How does a small helical protein hold on to a surface made largely of greasy and aromatic side chains, with polar groups scattered among them? It has to shield the greasy parts from water without leaving the polar ones short of partners. That is the problem posed by this site on a DUF4177 domain-containing protein from Spirosoma oryzae, and the binder is a 93-residue minibinder.

Target sequence: MTNTIQFIAIDDTGRYQQRRWVMPSVDTSFSVLNILVNQGWQLRAITLTDVQGHSIDLPTDAFDGAPMSWHLDQLQRQWQAVLGL

Starting binder: SEEEVQLRAAEEVRKIVEEAKRRVAEVVAKAKNPGSRSTMIIPLAILQEGLNQVKEVLSKVEIKSERVKAKLRGLGLEVKGVFDHLQRLVAAN

Every structure and every verdict on binding here comes from calculation, with no experiment behind it. Each round makes one or more substitutions in the parent, the best design so far, and only an improved variant replaces it. Residues belong to the binder unless they are called the target's.

Q: For binding to the target, is the L77N variant an upgrade or a downgrade?

A: Neither; the prediction is a sideways move, and the parent stays. L77, in helix 3, rests against target L85, whereas the polar asparagine finds no lasting partner. A backbone hydrogen bond appears between G76 and target Q80, which may offset the loss.

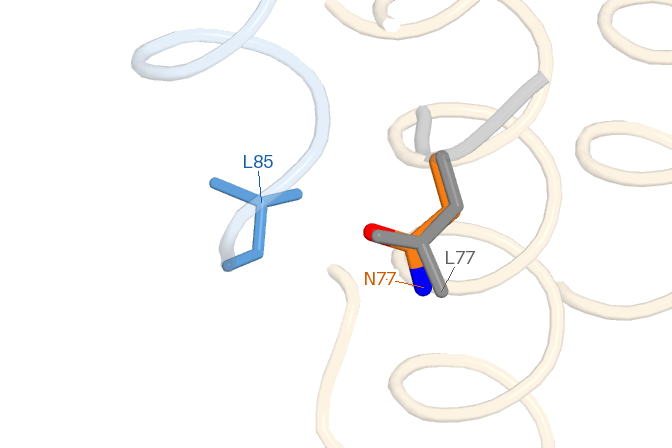
L77N beside target L85, with the old side chain in gray, the new one in orange and target residues in blue. Only one of the repeated predictions is pictured each time, with dashes for its possible hydrogen bonds; the description keeps to bonds found in a majority of the models.

Q: What consequence does P43V have for binding?

A: Predicted binding becomes stronger, and this variant is the new parent. Neither residue at this helix 2 position holds a steady contact with the target. Nearby, L44 and V90 pick up target M68, while L44 leaves target P59 and Q48 leaves target L75. Proline lacks the backbone NH that a helix uses for hydrogen bonding, so removing it plausibly lets the helix seat better.

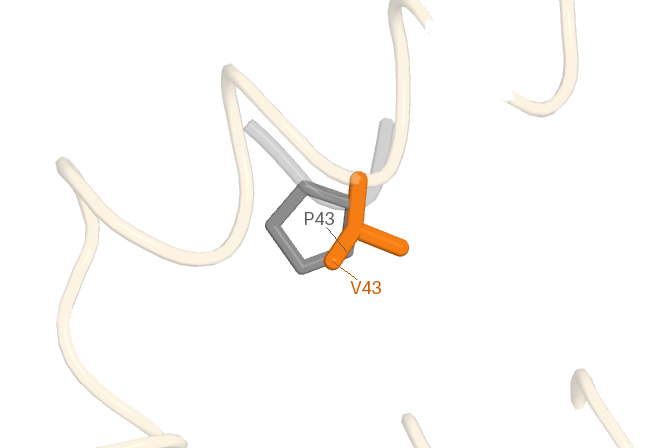
P43V, with no target residue near enough to draw.

Q: Does binding survive L44H intact?

A: No, it is predicted to weaken, so the parent is kept. L44, in helix 2, nestles among target M68, H71, L72 and L75. Histidine reaches all of these and target P59 too, although V90 loses target M68. Touching more residues need not help: a polar ring probably suits this greasy hollow less well than leucine.

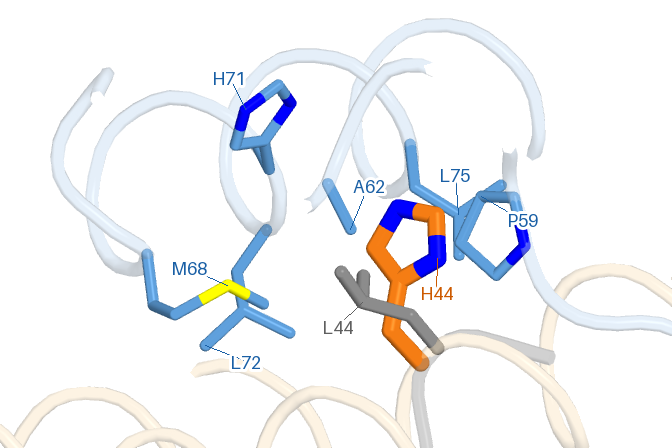
L44H among target P59, A62, M68, H71, L72 and L75.

Q: Could you tell me whether R37N with L51I improves affinity?

A: No, computed affinity is steady, and neither substitution is kept. Both lie in helix 2. Asparagine retains R37's contact with target M68 but gives up its hydrogen bonds to the backbone of target A62 and A66. Isoleucine, like L51, lies against target Q78, W79 and V82. The arginine's hydrogen bonds appear dispensable, at least in this pairing.

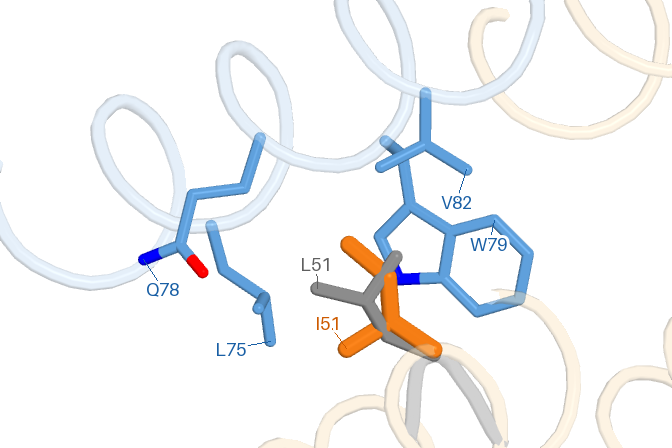
L51I with target L75, Q78, W79 and V82.

Q: Is L77I an upgrade or a downgrade?

A: Neither, by prediction, so leucine stays. Isoleucine has the same size and greasy character, and it meets target L85 just as leucine does.

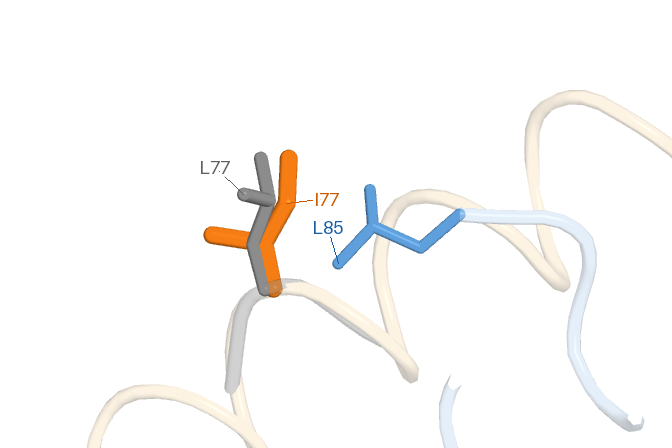
L77I next to target L85.

Q: What happens to binding with R23E and L51R together?

A: Predicted binding is essentially unchanged, as is the parent. R23, in helix 1, only grazes target I56, and glutamate makes no lasting contact. Arginine at 51 keeps leucine's partners, target Q78, W79 and V82, presumably by laying its hydrocarbon stem against them while its charge reaches water.

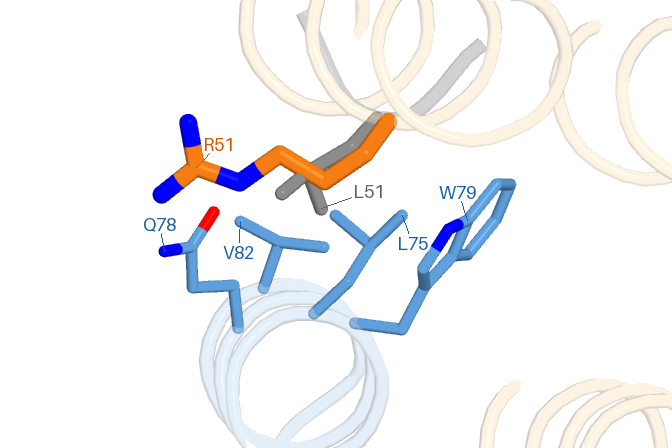
L51R with target L75, Q78, W79 and V82.

Q: Does binding come through G50A and F83W intact?

A: Yes, intact in the model but no better, so the pair is dropped. In helix 2, alanine's methyl group turns a glancing contact with target W79 into real packing. In helix 3, tryptophan covers the same target L72, L75, Q76 and W79 as F83. There is evidently room for extra bulk, but no clear reward.

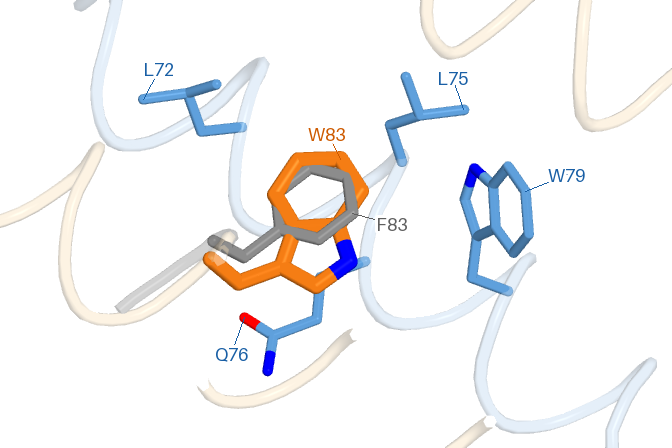
F83W against target L72, L75, Q76 and W79.

Q: Does Q87Y improve affinity for the target?

A: No, predicted affinity holds level, and glutamine stays. Q87, in helix 3, touches target S69 and L72 and hydrogen-bonds to the backbone of that serine. Tyrosine keeps target L72 but shifts to target D73 and Q76, hydrogen-bonding to the former's backbone and to the latter. One set of polar contacts seems simply to replace another.

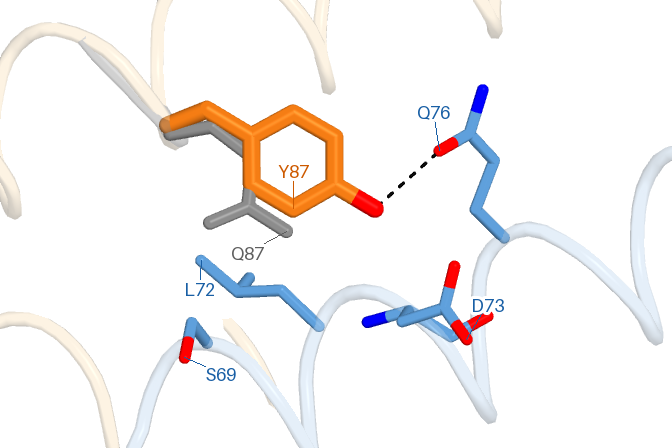
Q87Y with target S69, L72, D73 and Q76.

Q: Is the variant carrying I42D and A45R an upgrade or a downgrade?

A: A large predicted downgrade, and it is discarded. In the parent's helix 2, I42 contacts target F30 and L48, and A45 sits against the target's strand residues I56 and L58. Neither charged replacement holds a steady contact, and neighboring I41 and I46 lose target F63 and I56, respectively. Charge on this greasy face probably disrupts the fit, though the blame cannot be divided between the substitutions.

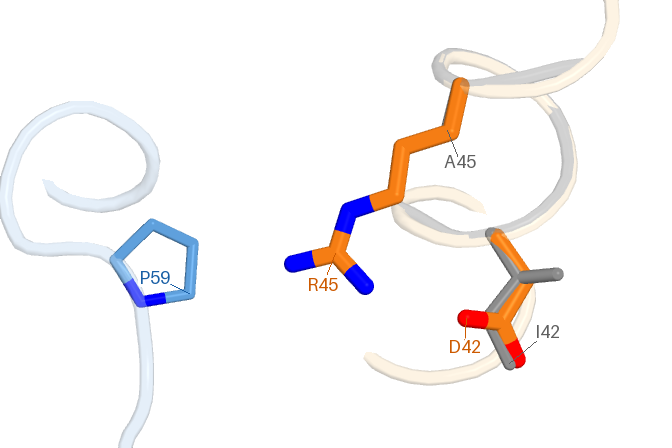
A45R and I42D near target P59, with the old binder laid onto the new pose.

Q: What consequence do Q53K and G76A have for binding?

A: None to speak of in the prediction, so the parent stands. Position 53, in helix 2, has no regular target partner as either residue. In helix 3, alanine settles against target L83 and L85, which G76 only brushes, but this small addition at the target's tail brings no evident gain.

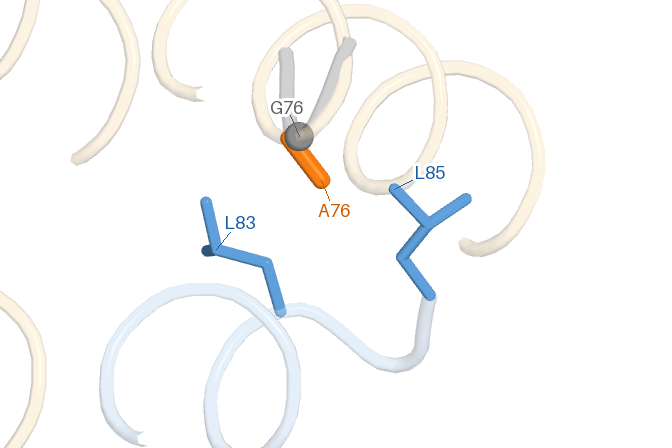
G76A beside target L83 and L85.

Q: Does binding survive L44A with L72M intact?

A: No, modelled binding weakens, and both are set aside. Alanine scarcely reaches target M68, L72 and L75, which L44 packs against, and V90 again loses target M68. The binder's position 72, in helix 3, only skims target L83 before and after. The underfilled hollow at 44 is the likelier cause, although the pairing prevents certainty.

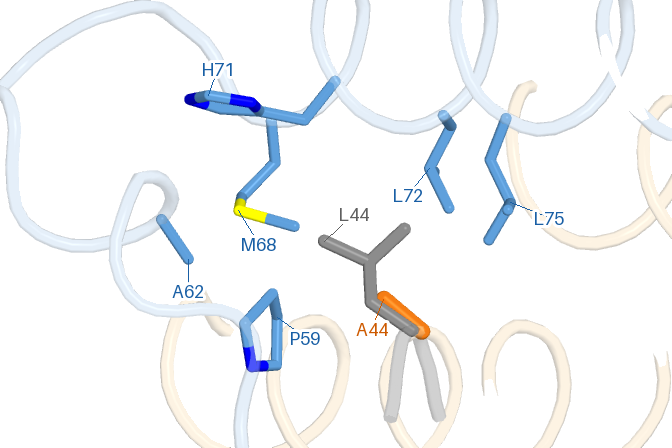
L44A among target P59, A62, M68, H71, L72 and L75.

Q: Would you say that A45T with K80R improves affinity?

A: No, predicted affinity drops sharply, and the parent remains. Threonine keeps A45's contact with target I56 but trades target L58 for P59. Meanwhile I42 loses target F30 and L48, and I46 loses target I56. Position 80, in helix 3, makes only fleeting contacts as either residue. The likely reading is that a branched, polar side chain at 45 pushes helix 2 out of place.

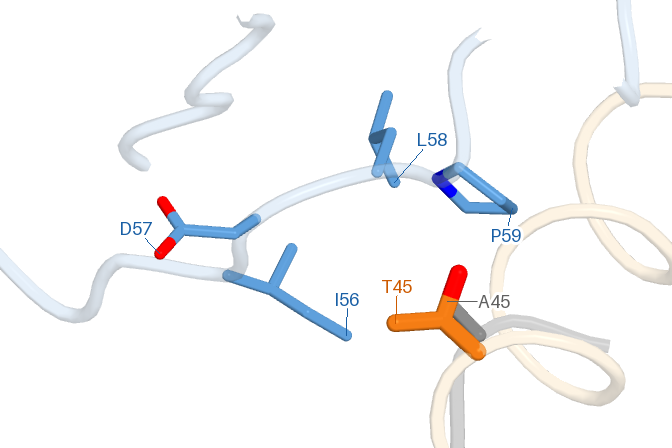
A45T with target I56, D57, L58 and P59.

Q: Is the V28L and V43A variant an upgrade or a downgrade?

A: Neither; it is computed to be about equal and is not adopted. Position 28, in helix 1, and position 43 lack steady target contacts before and after, though L44 shifts from target M68 back to P59. That alanine serves about as well as valine suggests the earlier gain came from losing proline.

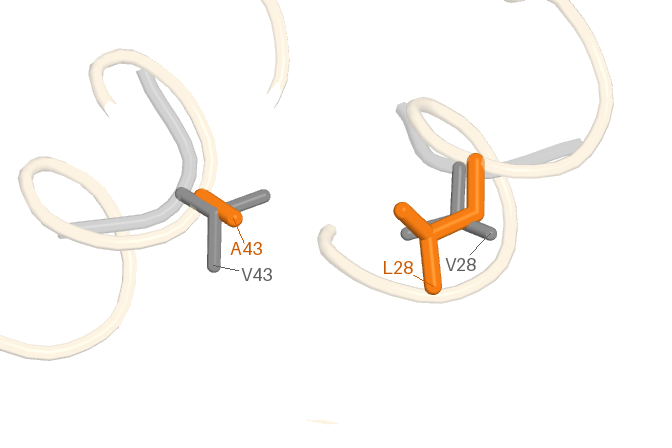
V28L and V43A, with no target residue close enough to show.

Q: What do I41L and L77F together do to binding?

A: Predicted binding becomes much weaker, so neither is carried forward. I41, in helix 2, fits against target F30, A62 and F63, and leucine exchanges that alanine for target M68. I42 loses target L48, and both L44 and V90 lose target M68. Phenylalanine at 77 hardly reaches target L85. Since asparagine at 77 gives up that contact harmlessly, suspicion falls on the altered branching at 41, but the bulky ring could also contribute.

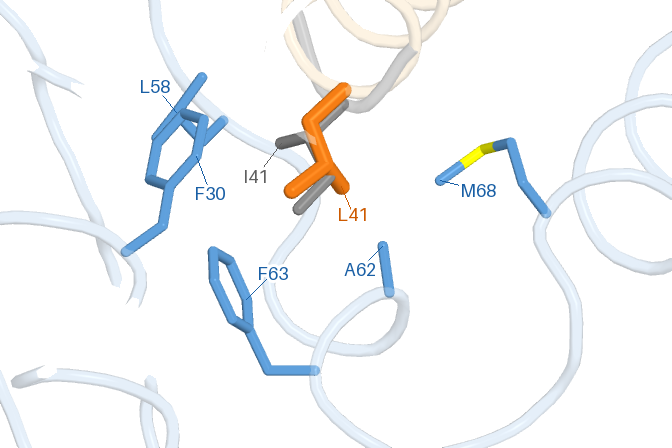
I41L among target F30, L58, A62, F63 and M68.

Q: Does binding survive F83Y intact?

A: Yes, it is predicted to be intact, without a gain that would displace the parent. Tyrosine preserves the ring's packing on target L72, L75, Q76 and W79 and adds a hydrogen bond to that tryptophan. The new bond may only repay the cost of taking a hydroxyl group out of water.

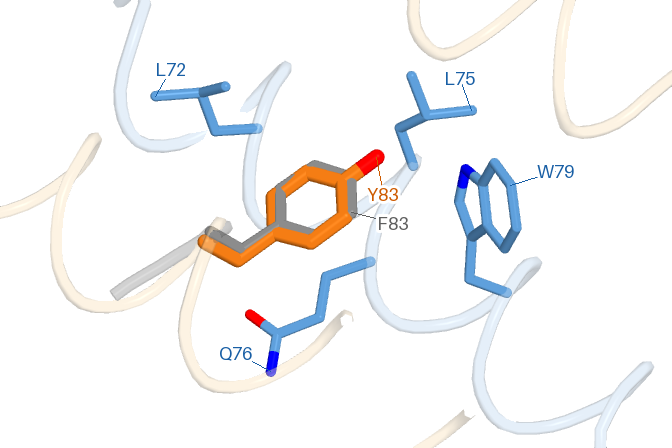
F83Y against target L72, L75, Q76 and W79.

Q: Could you tell me whether L75K improves affinity?

A: No, the expected affinity is steady, and leucine stays. The binder's L75, in helix 3, just brushes target L83, as does lysine. A charge is probably easy to accommodate this far toward the rim.

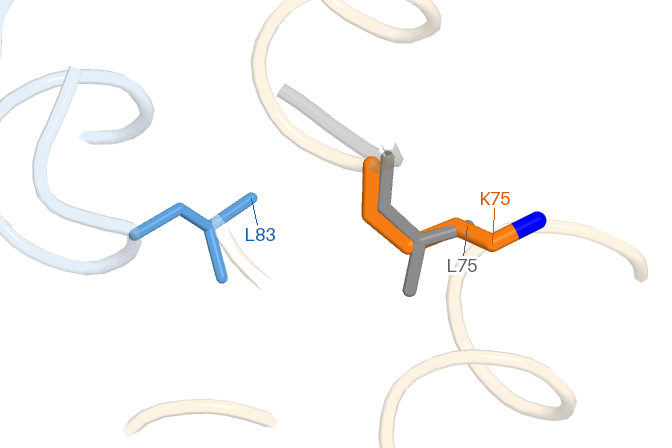
L75K near target L83.

Q: Is V17D with S38T an upgrade or a downgrade?

A: A predicted upgrade, and the pair passes into the new parent. In helix 2, threonine keeps S38's hydrogen bond to target D27 and its contact with target F30, while adding packing on target V26 and D27. In helix 1, aspartate largely gives up V17's contact with target W79. Elsewhere, L47 gains target L75 and I42 loses target L48. Threonine's extra methyl group is an appealing explanation, but neither substitution is tested alone.

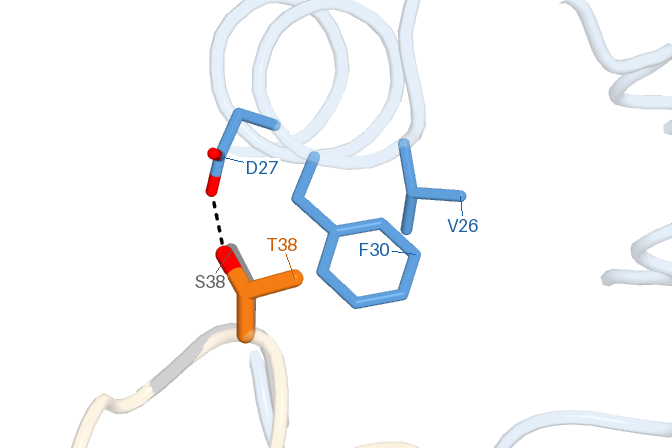
S38T with target V26, D27 and F30.

Q: What consequence do K55M and F83Y have for binding?

A: Predicted binding is unchanged, and the parent is retained. Methionine lies against target V82 as K55 does from helix 2, suggesting that a long stem suffices with or without charge. Tyrosine at 83 again adds a hydrogen bond to target W79, again without clear benefit.

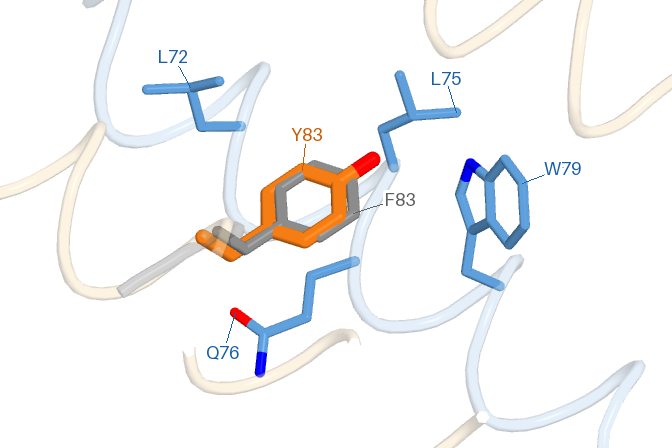
F83Y beside target L72, L75, Q76 and W79.

Q: Does binding survive K80R with F83A intact?

A: Yes, intact in the prediction, though no better, so the parent stays. Arginine, like K80, only grazes target Q76 and Q80. Alanine at 83 keeps target Q76 but loses target L72, L75 and W79. V79 gains target Q76 and Q80, and the G76 backbone hydrogen-bonds to target Q80. These may compensate, but the contacts do not fully explain why losing the ring costs so little.

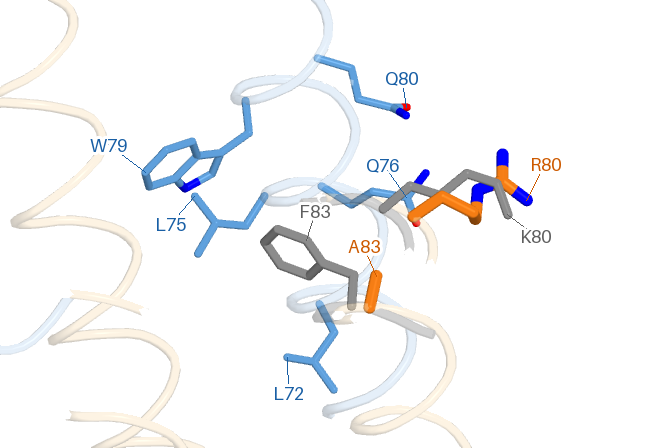
F83A and K80R with target L72, L75, Q76, W79 and Q80.

The best design overall carries V17D, S38T and P43V. It is predicted to bind far better than the starting binder, and its interface is modelled with confidence.

Final binder: SEEEVQLRAAEEVRKIDEEAKRRVAEVVAKAKNPGSRTTMIIVLAILQEGLNQVKEVLSKVEIKSERVKAKLRGLGLEVKGVFDHLQRLVAAN

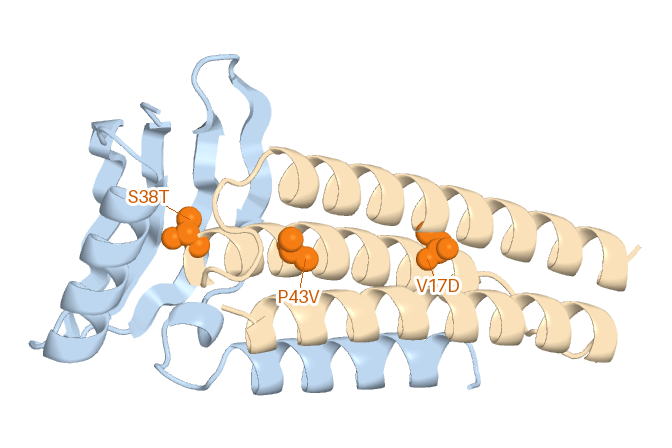
The final complex, with the target in pale blue, the binder in pale orange and the side chains that differ from the start as orange spheres.

What, then, does this target want? The predictions favor a closely fitted, mostly nonpolar face on helix 2. That means isoleucine at 41 against target F30, A62 and F63, a greasy residue at 42 on target F30, a small alanine at 45 against target I56 and L58, and leucine at 44 among target M68, H71, L72 and L75. They also favor valine or alanine over proline at 43, and threonine at 38 beside target V26, D27 and F30, known only in company with D17.

Positions 51, 55, 77, 83 and 87 touch the target but accept varied side chains, and extra bulk or hydrogen bonds there bring no predicted gain. The things to avoid are a polar ring or too small a residue at 44, charge across 42 and 45, and probably added bulk at 45 or different branching at 41, bearing in mind that most of these warnings come from paired substitutions.